# Editing an antibody Fv against the UPF0235 protein SAE02_22440

A single tryptophan, at the end of a helix, marks the site this antibody Fv covers on SAE02_22440, a UPF0235 protein from Alphaproteobacteria. Nearby lie hydrophobic strand residues, another helix and a charged C-terminal tail. Every structure and binding change described here is a computational prediction, not an observation.

Target sequence: MPFKPVADGVRIAVRLTPKASRNAIAGIASSGQGETVLKVMVTAVPEAGKANEALIKLLAKEWGIAKSSISLVAGATDRNKIVHVAGDAADLMARLSHGGVIRTDT

Starting design: VH: EVKLQESGPSLVKPSQTLSLTCSVTGDSITSDFWSWIRQFPGNRLEYMGFVSRSGSTRYNPSLKSRISITRDTSKNQYYLDLNSVTTEDTAVYYCANGNLDYWGQGTTVTVSS VL: DIELTQSPATLSVTPGNSVSISCRASQSVLNYKGRHNLFWYQQKSHESPRLLIKYANQLLSGIPSRFSGSGSGTDFTLSINSVETEDLAVYFCQQEKSFPLTFGGGTKLEIK

Co-folded model of the target and the binder:
């Protein structure tokens, strides 16, 4: 799973594709060595900051969380990124792992 | 079993603040997400927003920052405040849990002079 | 926002016959775990909505088996086999693929 709990939230391994045809969370893919990544597409250009800002905006909208709770902790200039979502780790793991906004049921 | 009950005034004048309470029994309000949803005349449903387990909130942009959702964990209640109401805010207001499988019975609020 | 368009707006049926209600989403509601974040509710007169089906096709415990859901991506159907008189209600689809959560406009099922 590309989601890992930490003390103050969840860290997410993301592969970002800029200049895509649409903004979407496209799925989960292998990143090699038994690891997985969350594939995300944005229409924004790959210039530093623009694609990253579009990524944060998309995740906030899809998950119903504040943009201020989402930050980039690694990979600012790399397609492979580590994103941090601040919040209750157990709550976030339950709903984000299942692709919901507020639901936690399985 | 979770139970939710809306309460508040049934009549509010234009430009005032609509304030509603949802009382929750059978679960702690810190254990789930809690929603407000309203239903207009003609059946249209609008999701208004939620308060999360940690107390953070998210609101439908359609409400243009007129909305505030708060809670009181000692009373096991959460609240809706909707500012600057007009007749277009006349609706049945529901509270609901995070999975939207437990709803209150709804409270009708009419906005009229 | 993801818009949900239901059809028909009203449906009239004789008890014992079957009906289908359509919900079409403006964007795919398929999440990255392969589930469709689409839900169906029943609302009887003077009642709050009642959740019938979660994730497009998972019938909730206690809901009669004559109700079923199907579809994928953007096109979804609620089916009621052998309609009973107590099924008189308005039916709504709802998505939780993205915030804000949105509902379809409803389909009123009338019994002849």

Numbering runs sequentially along each chain, not by an antibody scheme. Binder residues are labelled heavy or light. Each mutant is built on and compared with the template, the best design so far.

## Heavy R58Y and light K97F

Heavy Arg58, in CDR-H2, lies against target Gly64 and Ile65 and hydrogen-bonds to the Ile65 backbone. Light Lys97 only grazes target Glu62 and Val101. With both made aromatic, the modelled interface deteriorates sharply, and no reliable pose emerges. Losing arginine's long, flexible donor may matter, but either edit could be responsible.

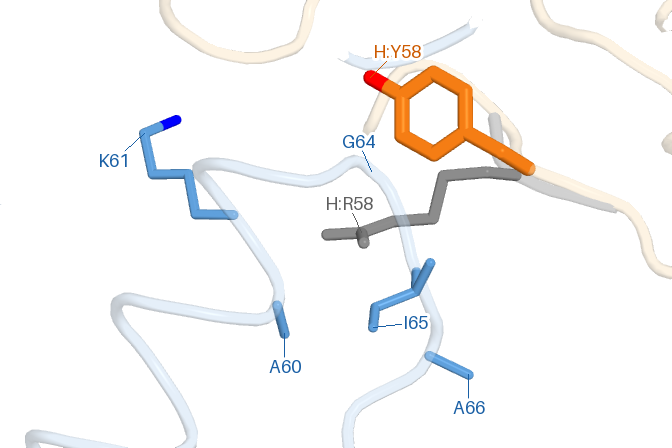
Heavy R58Y laid onto the template's pose near target Lys61, Gly64 and Ile65, with the old side chain gray, the new one orange and target residues blue. Each close-up shows one of several predicted models, with close polar atoms joined by dashes; the text goes by what most predictions agree on, which may be fewer bonds.

## Light Y32I

Light Tyr32, in CDR-L1, nestles among target Phe3, Ile25, Gly27, Ile28, Leu38, Trp63 and Gly99, hydrogen-bonding to Trp63 and the Leu96 backbone. Isoleucine is strongly disfavored by the calculation and leaves the pose uncertain. Hydrophobicity alone seems insufficient: this pocket probably needs the ring's reach and its polar tip.

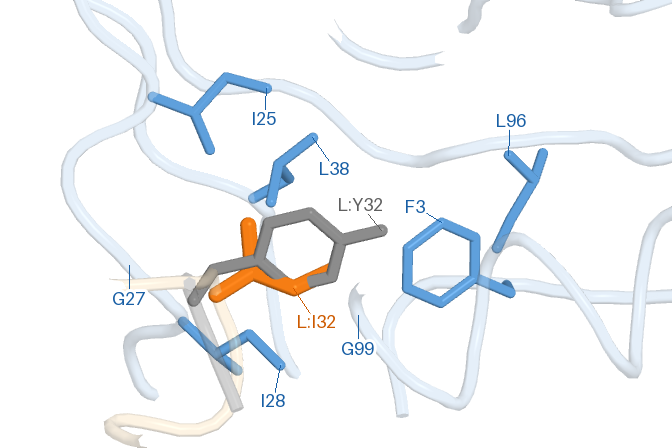
Light Y32I among target Phe3, Ile25, Ile28, Leu38 and Leu96.

## Light E96D

Light Glu96, in CDR-L3, forms a salt bridge with target Arg103 and hydrogen-bonds to the backbone from Val101 to Arg103. Shortening it is predicted to be deleterious, and the complex cannot be placed with confidence. The charge is unchanged, so the shorter carboxylate may simply sit badly against the tail.

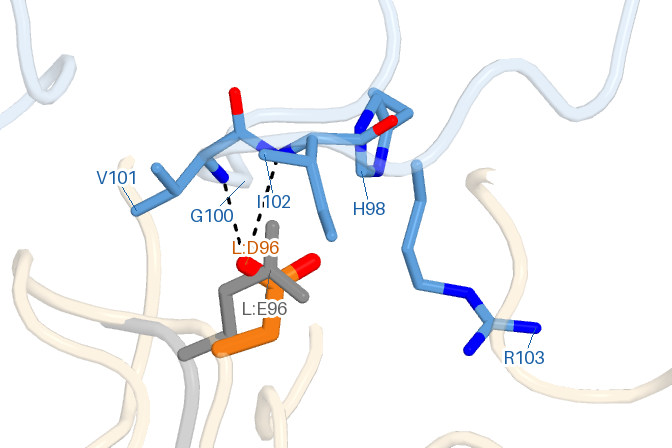
Light E96D beside target Val101, Ile102 and Arg103.

## Light N37Y and light F99G

Light Asn37 hydrogen-bonds to the backbone of target Gly99. Light Phe99 rests on target Gly64 and Val101 and shares a backbone hydrogen bond with Lys61. The mutant comes out far behind in the prediction, without a dependable pose. Tyrosine could crowd the tail, while glycine removes packing and may loosen CDR-L3; their effects cannot be separated.

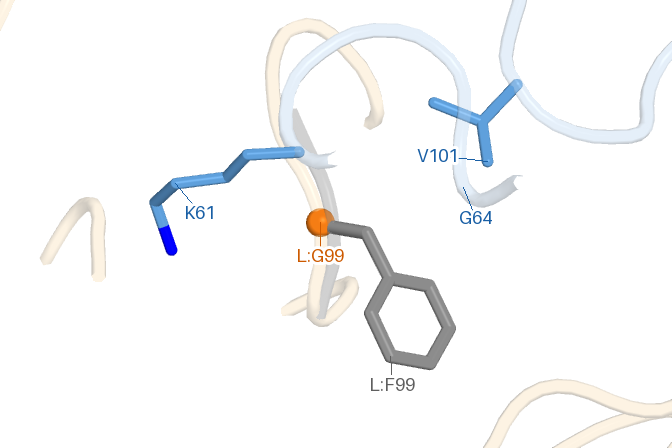
Light F99G laid onto the template's pose near target Lys61, Gly64 and Val101.

## Heavy F33Y and light K33L

Heavy Phe33, in CDR-H1, contacts target Asp91, Arg95 and Ile102, and light Lys33 leans on target His98. The modelled interface improves, and both edits enter the template.

Heavy Tyr33 keeps the ring's packing and adds hydrogen bonds to target Asp91 and Arg95. Light Leu33 stays on His98, while light Asn31 loses its packing on target Gly99. A hydroxyl between charged residues is a plausible source of the gain, though leucine may contribute too.

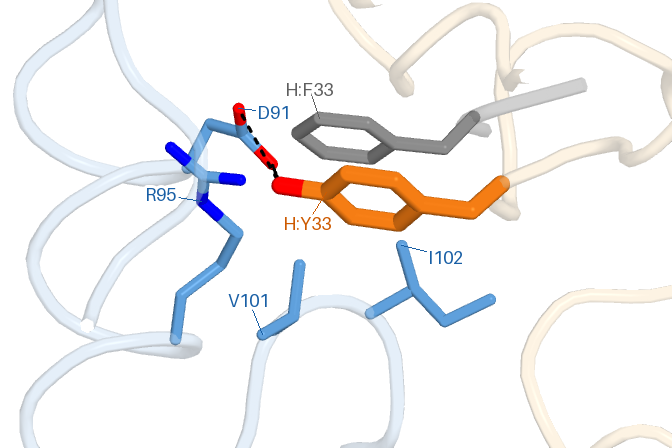
Heavy F33Y against target Asp91, Arg95 and Ile102.

## Heavy D32N and light E96R

Heavy Asp32 has no steady target contact, whereas light Glu96 holds target Arg103 and the adjoining backbone. The pair is favored by the calculation and is carried forward.

Heavy Asn32 still makes no steady contact, and light Arg96 gives up the glutamate's bonds to lie against target Thr104. Heavy Tyr33 gains packing on target Arg103 but loses its hydrogen bond to Arg95. Heavy Ser52 now bonds to target Asp91, while heavy Arg53 loses its links to Asp91 and Thr104 and ends up near Arg103. The tail appears to rearrange, and the original salt bridge proves dispensable, but these contacts do not clearly explain the gain or credit either edit.

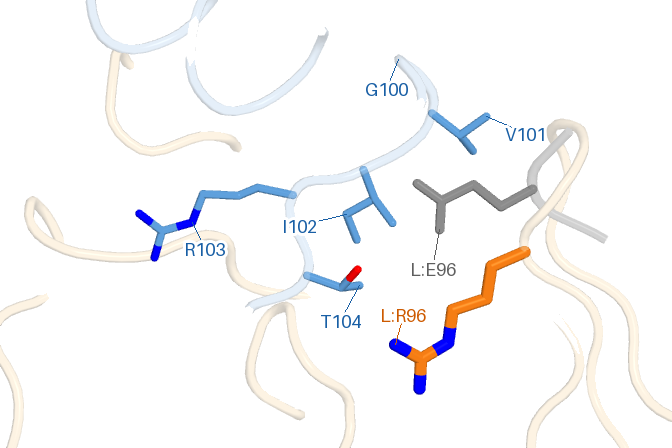
Light E96R alongside target Val101, Arg103 and Thr104.

## Heavy R58I and light N31V

Heavy Arg58 now hydrogen-bonds to the backbone of target Lys61 and Glu62 and covers Trp63 and Gly64, close to the like-charged Arg95. Light Asn31 only brushes target His98 and Gly99. These edits are expected to reduce affinity greatly, and no trustworthy pose results. Isoleucine cannot donate those hydrogen bonds, although valine might also disturb CDR-L1.

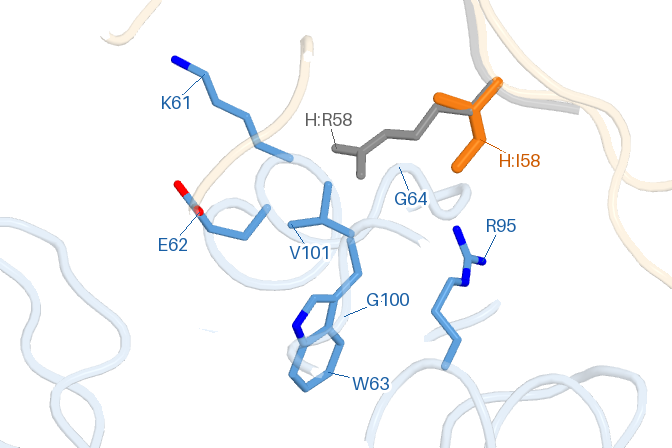
Heavy R58I laid onto the template's pose near target Lys61, Glu62, Trp63 and Gly64.

## Heavy S54T and light L33Y

Heavy Ser54 sits against target Asp88 and Asp91, hydrogen-bonding to the latter, and light Leu33 touches target His98. The calculation heavily disfavors the mutant and settles on no clear pose. Both edits add bulk, so crowding at either position is possible.

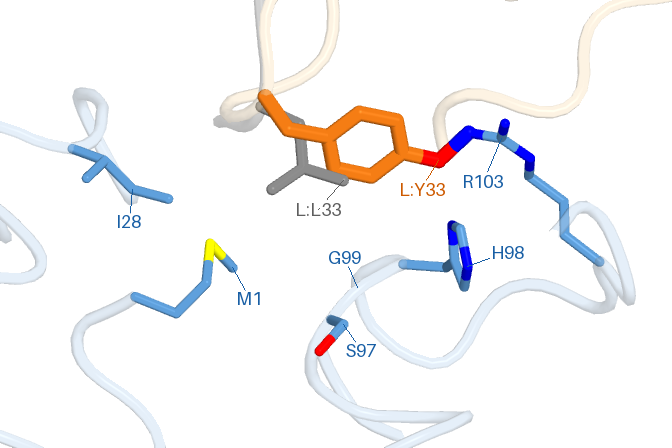
Light L33Y near target Met1, Ser97 and His98.

## Heavy N99E and light Y32M

Heavy Asn99, in CDR-H3, contacts target Thr104 and Asp105 and bonds to the Asp105 backbone. Light Tyr32 fills its pocket, now bonding to the backbone of target Leu96 and Gly100. A large deterioration of the modelled interface follows, with the pose unresolved. Methionine lacks both ring and hydroxyl, and glutamate may repel Asp105; either could suffice.

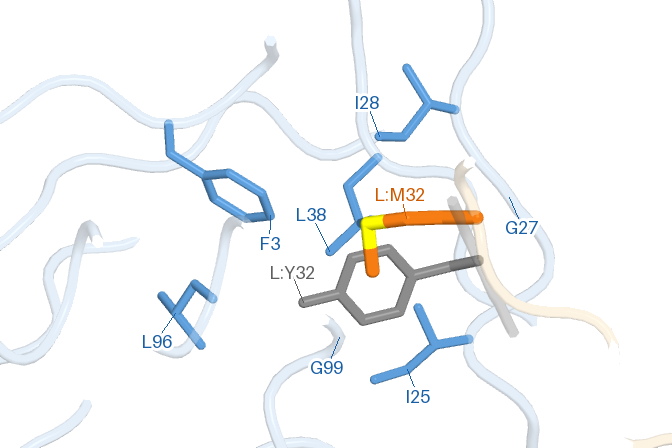
Light Y32M laid onto the template's pose among target Phe3, Ile25, Ile28 and Leu38.

## Light L60V

Light Leu60, in CDR-L2, has no lasting contact with the target. Valine is predicted to be neutral and is not adopted. It makes no steady contact either, as fits a conservative change away from the interface.

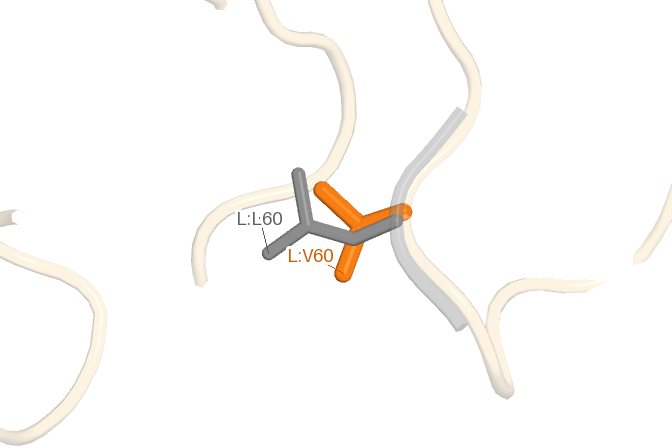
Light L60V, with no target residue close enough to be drawn.

## Heavy F50I

Heavy Phe50, in CDR-H2, presses on target Ile102. Isoleucine is predicted to be highly deleterious. It still touches Ile102, and light Leu101 gains contact there, but heavy Tyr33 loses its packing on target Asp91, Arg95 and Ile102. The phenyl ring probably braces that tyrosine, so keeping the direct contact is not enough.

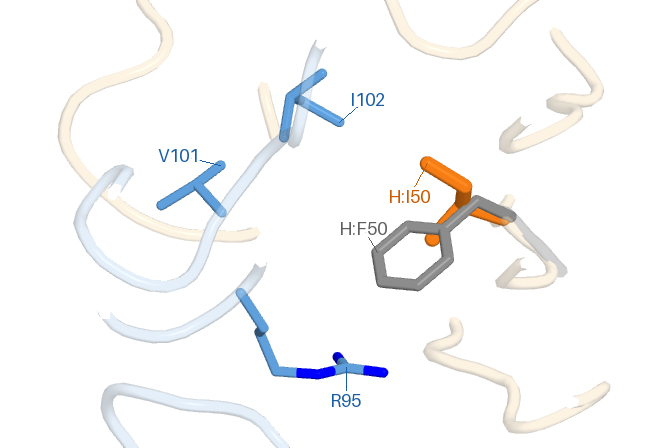
Heavy F50I near target Arg95, Val101 and Ile102.

## Heavy R53L

Heavy Arg53 lies close to target Arg103, positive charge against positive charge. Leucine is expected to enhance affinity and joins the template.

Heavy Leu53 settles on target Asp91, and new backbone hydrogen bonds link heavy Ser31 to target Arg103 and heavy Ser54 to Asp91. Removing the repulsion likely lets both loops sit closer. The arginine began with a salt bridge, so contacts deserve rechecking whenever the template changes.

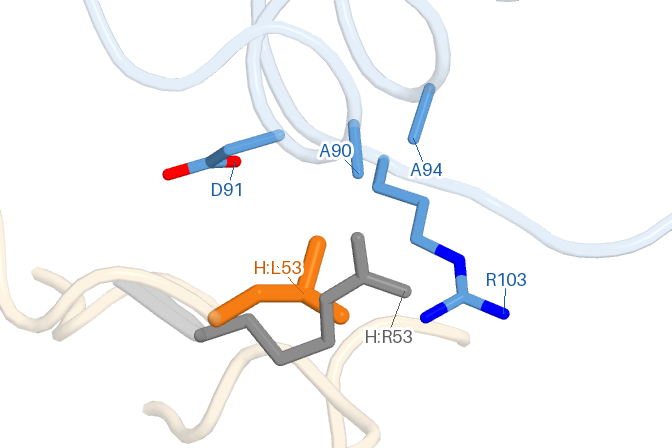
Heavy R53L near target Asp91, Ala94 and Arg103.

## Heavy Y33H

Heavy Tyr33 hydrogen-bonds to target Asp91 and lies against Asp91, Arg95, Ile102 and Arg103. Histidine comes out behind in the prediction. It retains only the Arg103 contact; heavy Ser31 also loses its bond to Arg103, and light Tyr32 its packing on target Trp63. The smaller ring seems unable to span helix and tail.

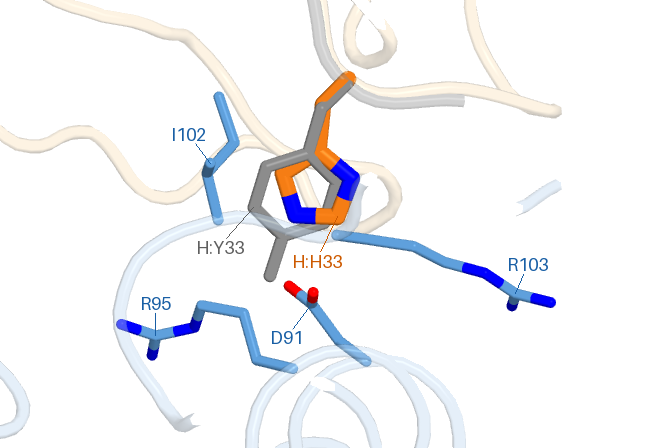
Heavy Y33H among target Asp91, Arg95, Ile102 and Arg103.

## Heavy S54D and light R35Y

Heavy Ser54 touches target Asp88 and bonds to Asp91 through both side chain and backbone. Light Arg35 just reaches target Thr106. The modelled interface deteriorates severely, and no credible pose remains. A carboxylate beside two aspartates is the obvious suspect, though the tyrosine is not tested alone.

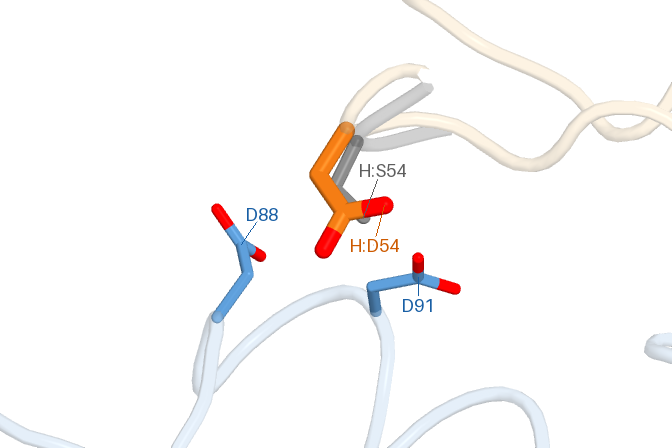
Heavy S54D laid onto the template's pose beside target Asp88 and Asp91.

## Light Y32Q and light R96P

Light Tyr32 occupies the pocket around target Phe3, Ile28 and Leu38, while light Arg96 has only glancing contact with target Val101 and Thr104. Affinity is expected to fall steeply, and the pose is undetermined. Glutamine is a poor match for hydrophobic walls, and proline may distort CDR-L3, so the cause could lie with either.

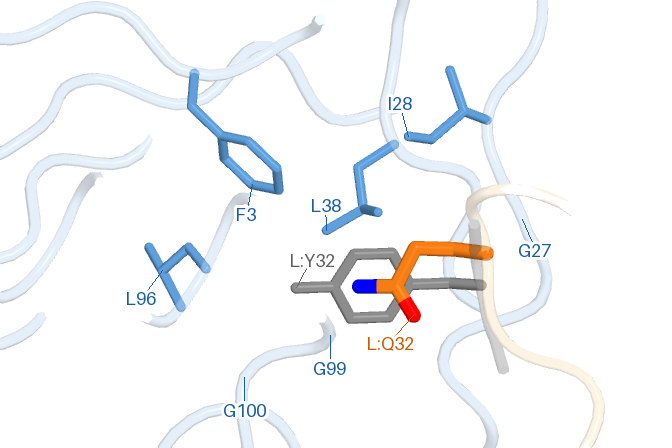
Light Y32Q laid onto the template's pose among target Phe3, Ile28, Leu38 and Leu96.

## Light R35T and light Y55W

Light Arg35 skims target Thr106, and light Tyr55, in CDR-L2, hydrogen-bonds to target Thr104. The prediction puts this mutant far behind, with no well-defined pose. Tryptophan removes the hydroxyl and adds bulk, but threonine could also alter CDR-L1.

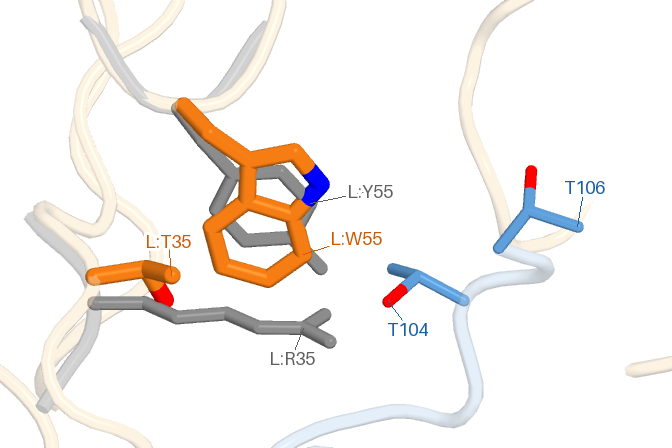
Light Y55W and light R35T laid onto the template's pose near target Thr104 and Thr106.

## The final design

The best design is the heavy R53L mutant, which also carries heavy D32N and F33Y and light K33L and E96R. It comes out far ahead of the start in the prediction, with a confidently modelled interface.

Final sequence: VH: EVKLQESGPSLVKPSQTLSLTCSVTGDSITSNYWSWIRQFPGNRLEYMGFVSLSGSTRYNPSLKSRISITRDTSKNQYYLDLNSVTTEDTAVYYCANGNLDYWGQGTTVTVSS VL: DIELTQSPATLSVTPGNSVSISCRASQSVLNYLGRHNLFWYQQKSHESPRLLIKYANQLLSGIPSRFSGSGSGTDFTLSINSVETEDLAVYFCQQRKSFPLTFGGGTKLEIK

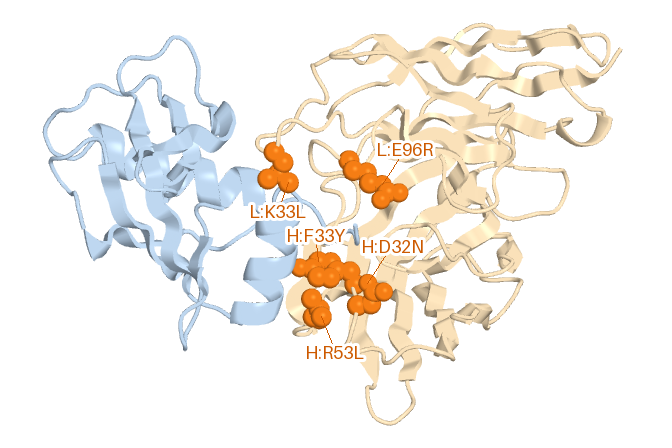
The whole final complex, with the target pale blue, the binder pale orange and side chains that differ from the start as orange spheres.

## What this target wants

The predictions favor two aromatic anchors. Light Tyr32 fills the hydrophobic pocket beside target Trp63 and bonds to backbone there. Heavy Tyr33 spans target Asp91, Arg95, Ile102 and Arg103, apparently supported by heavy Phe50. Smaller side chains at these positions are disfavored.

Around target Asp91, the favored design offers small hydroxyls at heavy 52 and 54 and an uncharged leucine at heavy 53. Avoid a positive charge at heavy 53 when target Arg103 is near, and probably an acid at heavy 54. At light 96, aspartate is disfavored, yet a salt bridge is not required.

Heavy Arg58 bonds to the backbone just before target Trp63, heavy Asn99 and light Tyr55 bond to the tail, and light Leu33 and Phe99 add nonpolar packing. The predictions support keeping them, with less certainty, because each is changed only alongside another edit.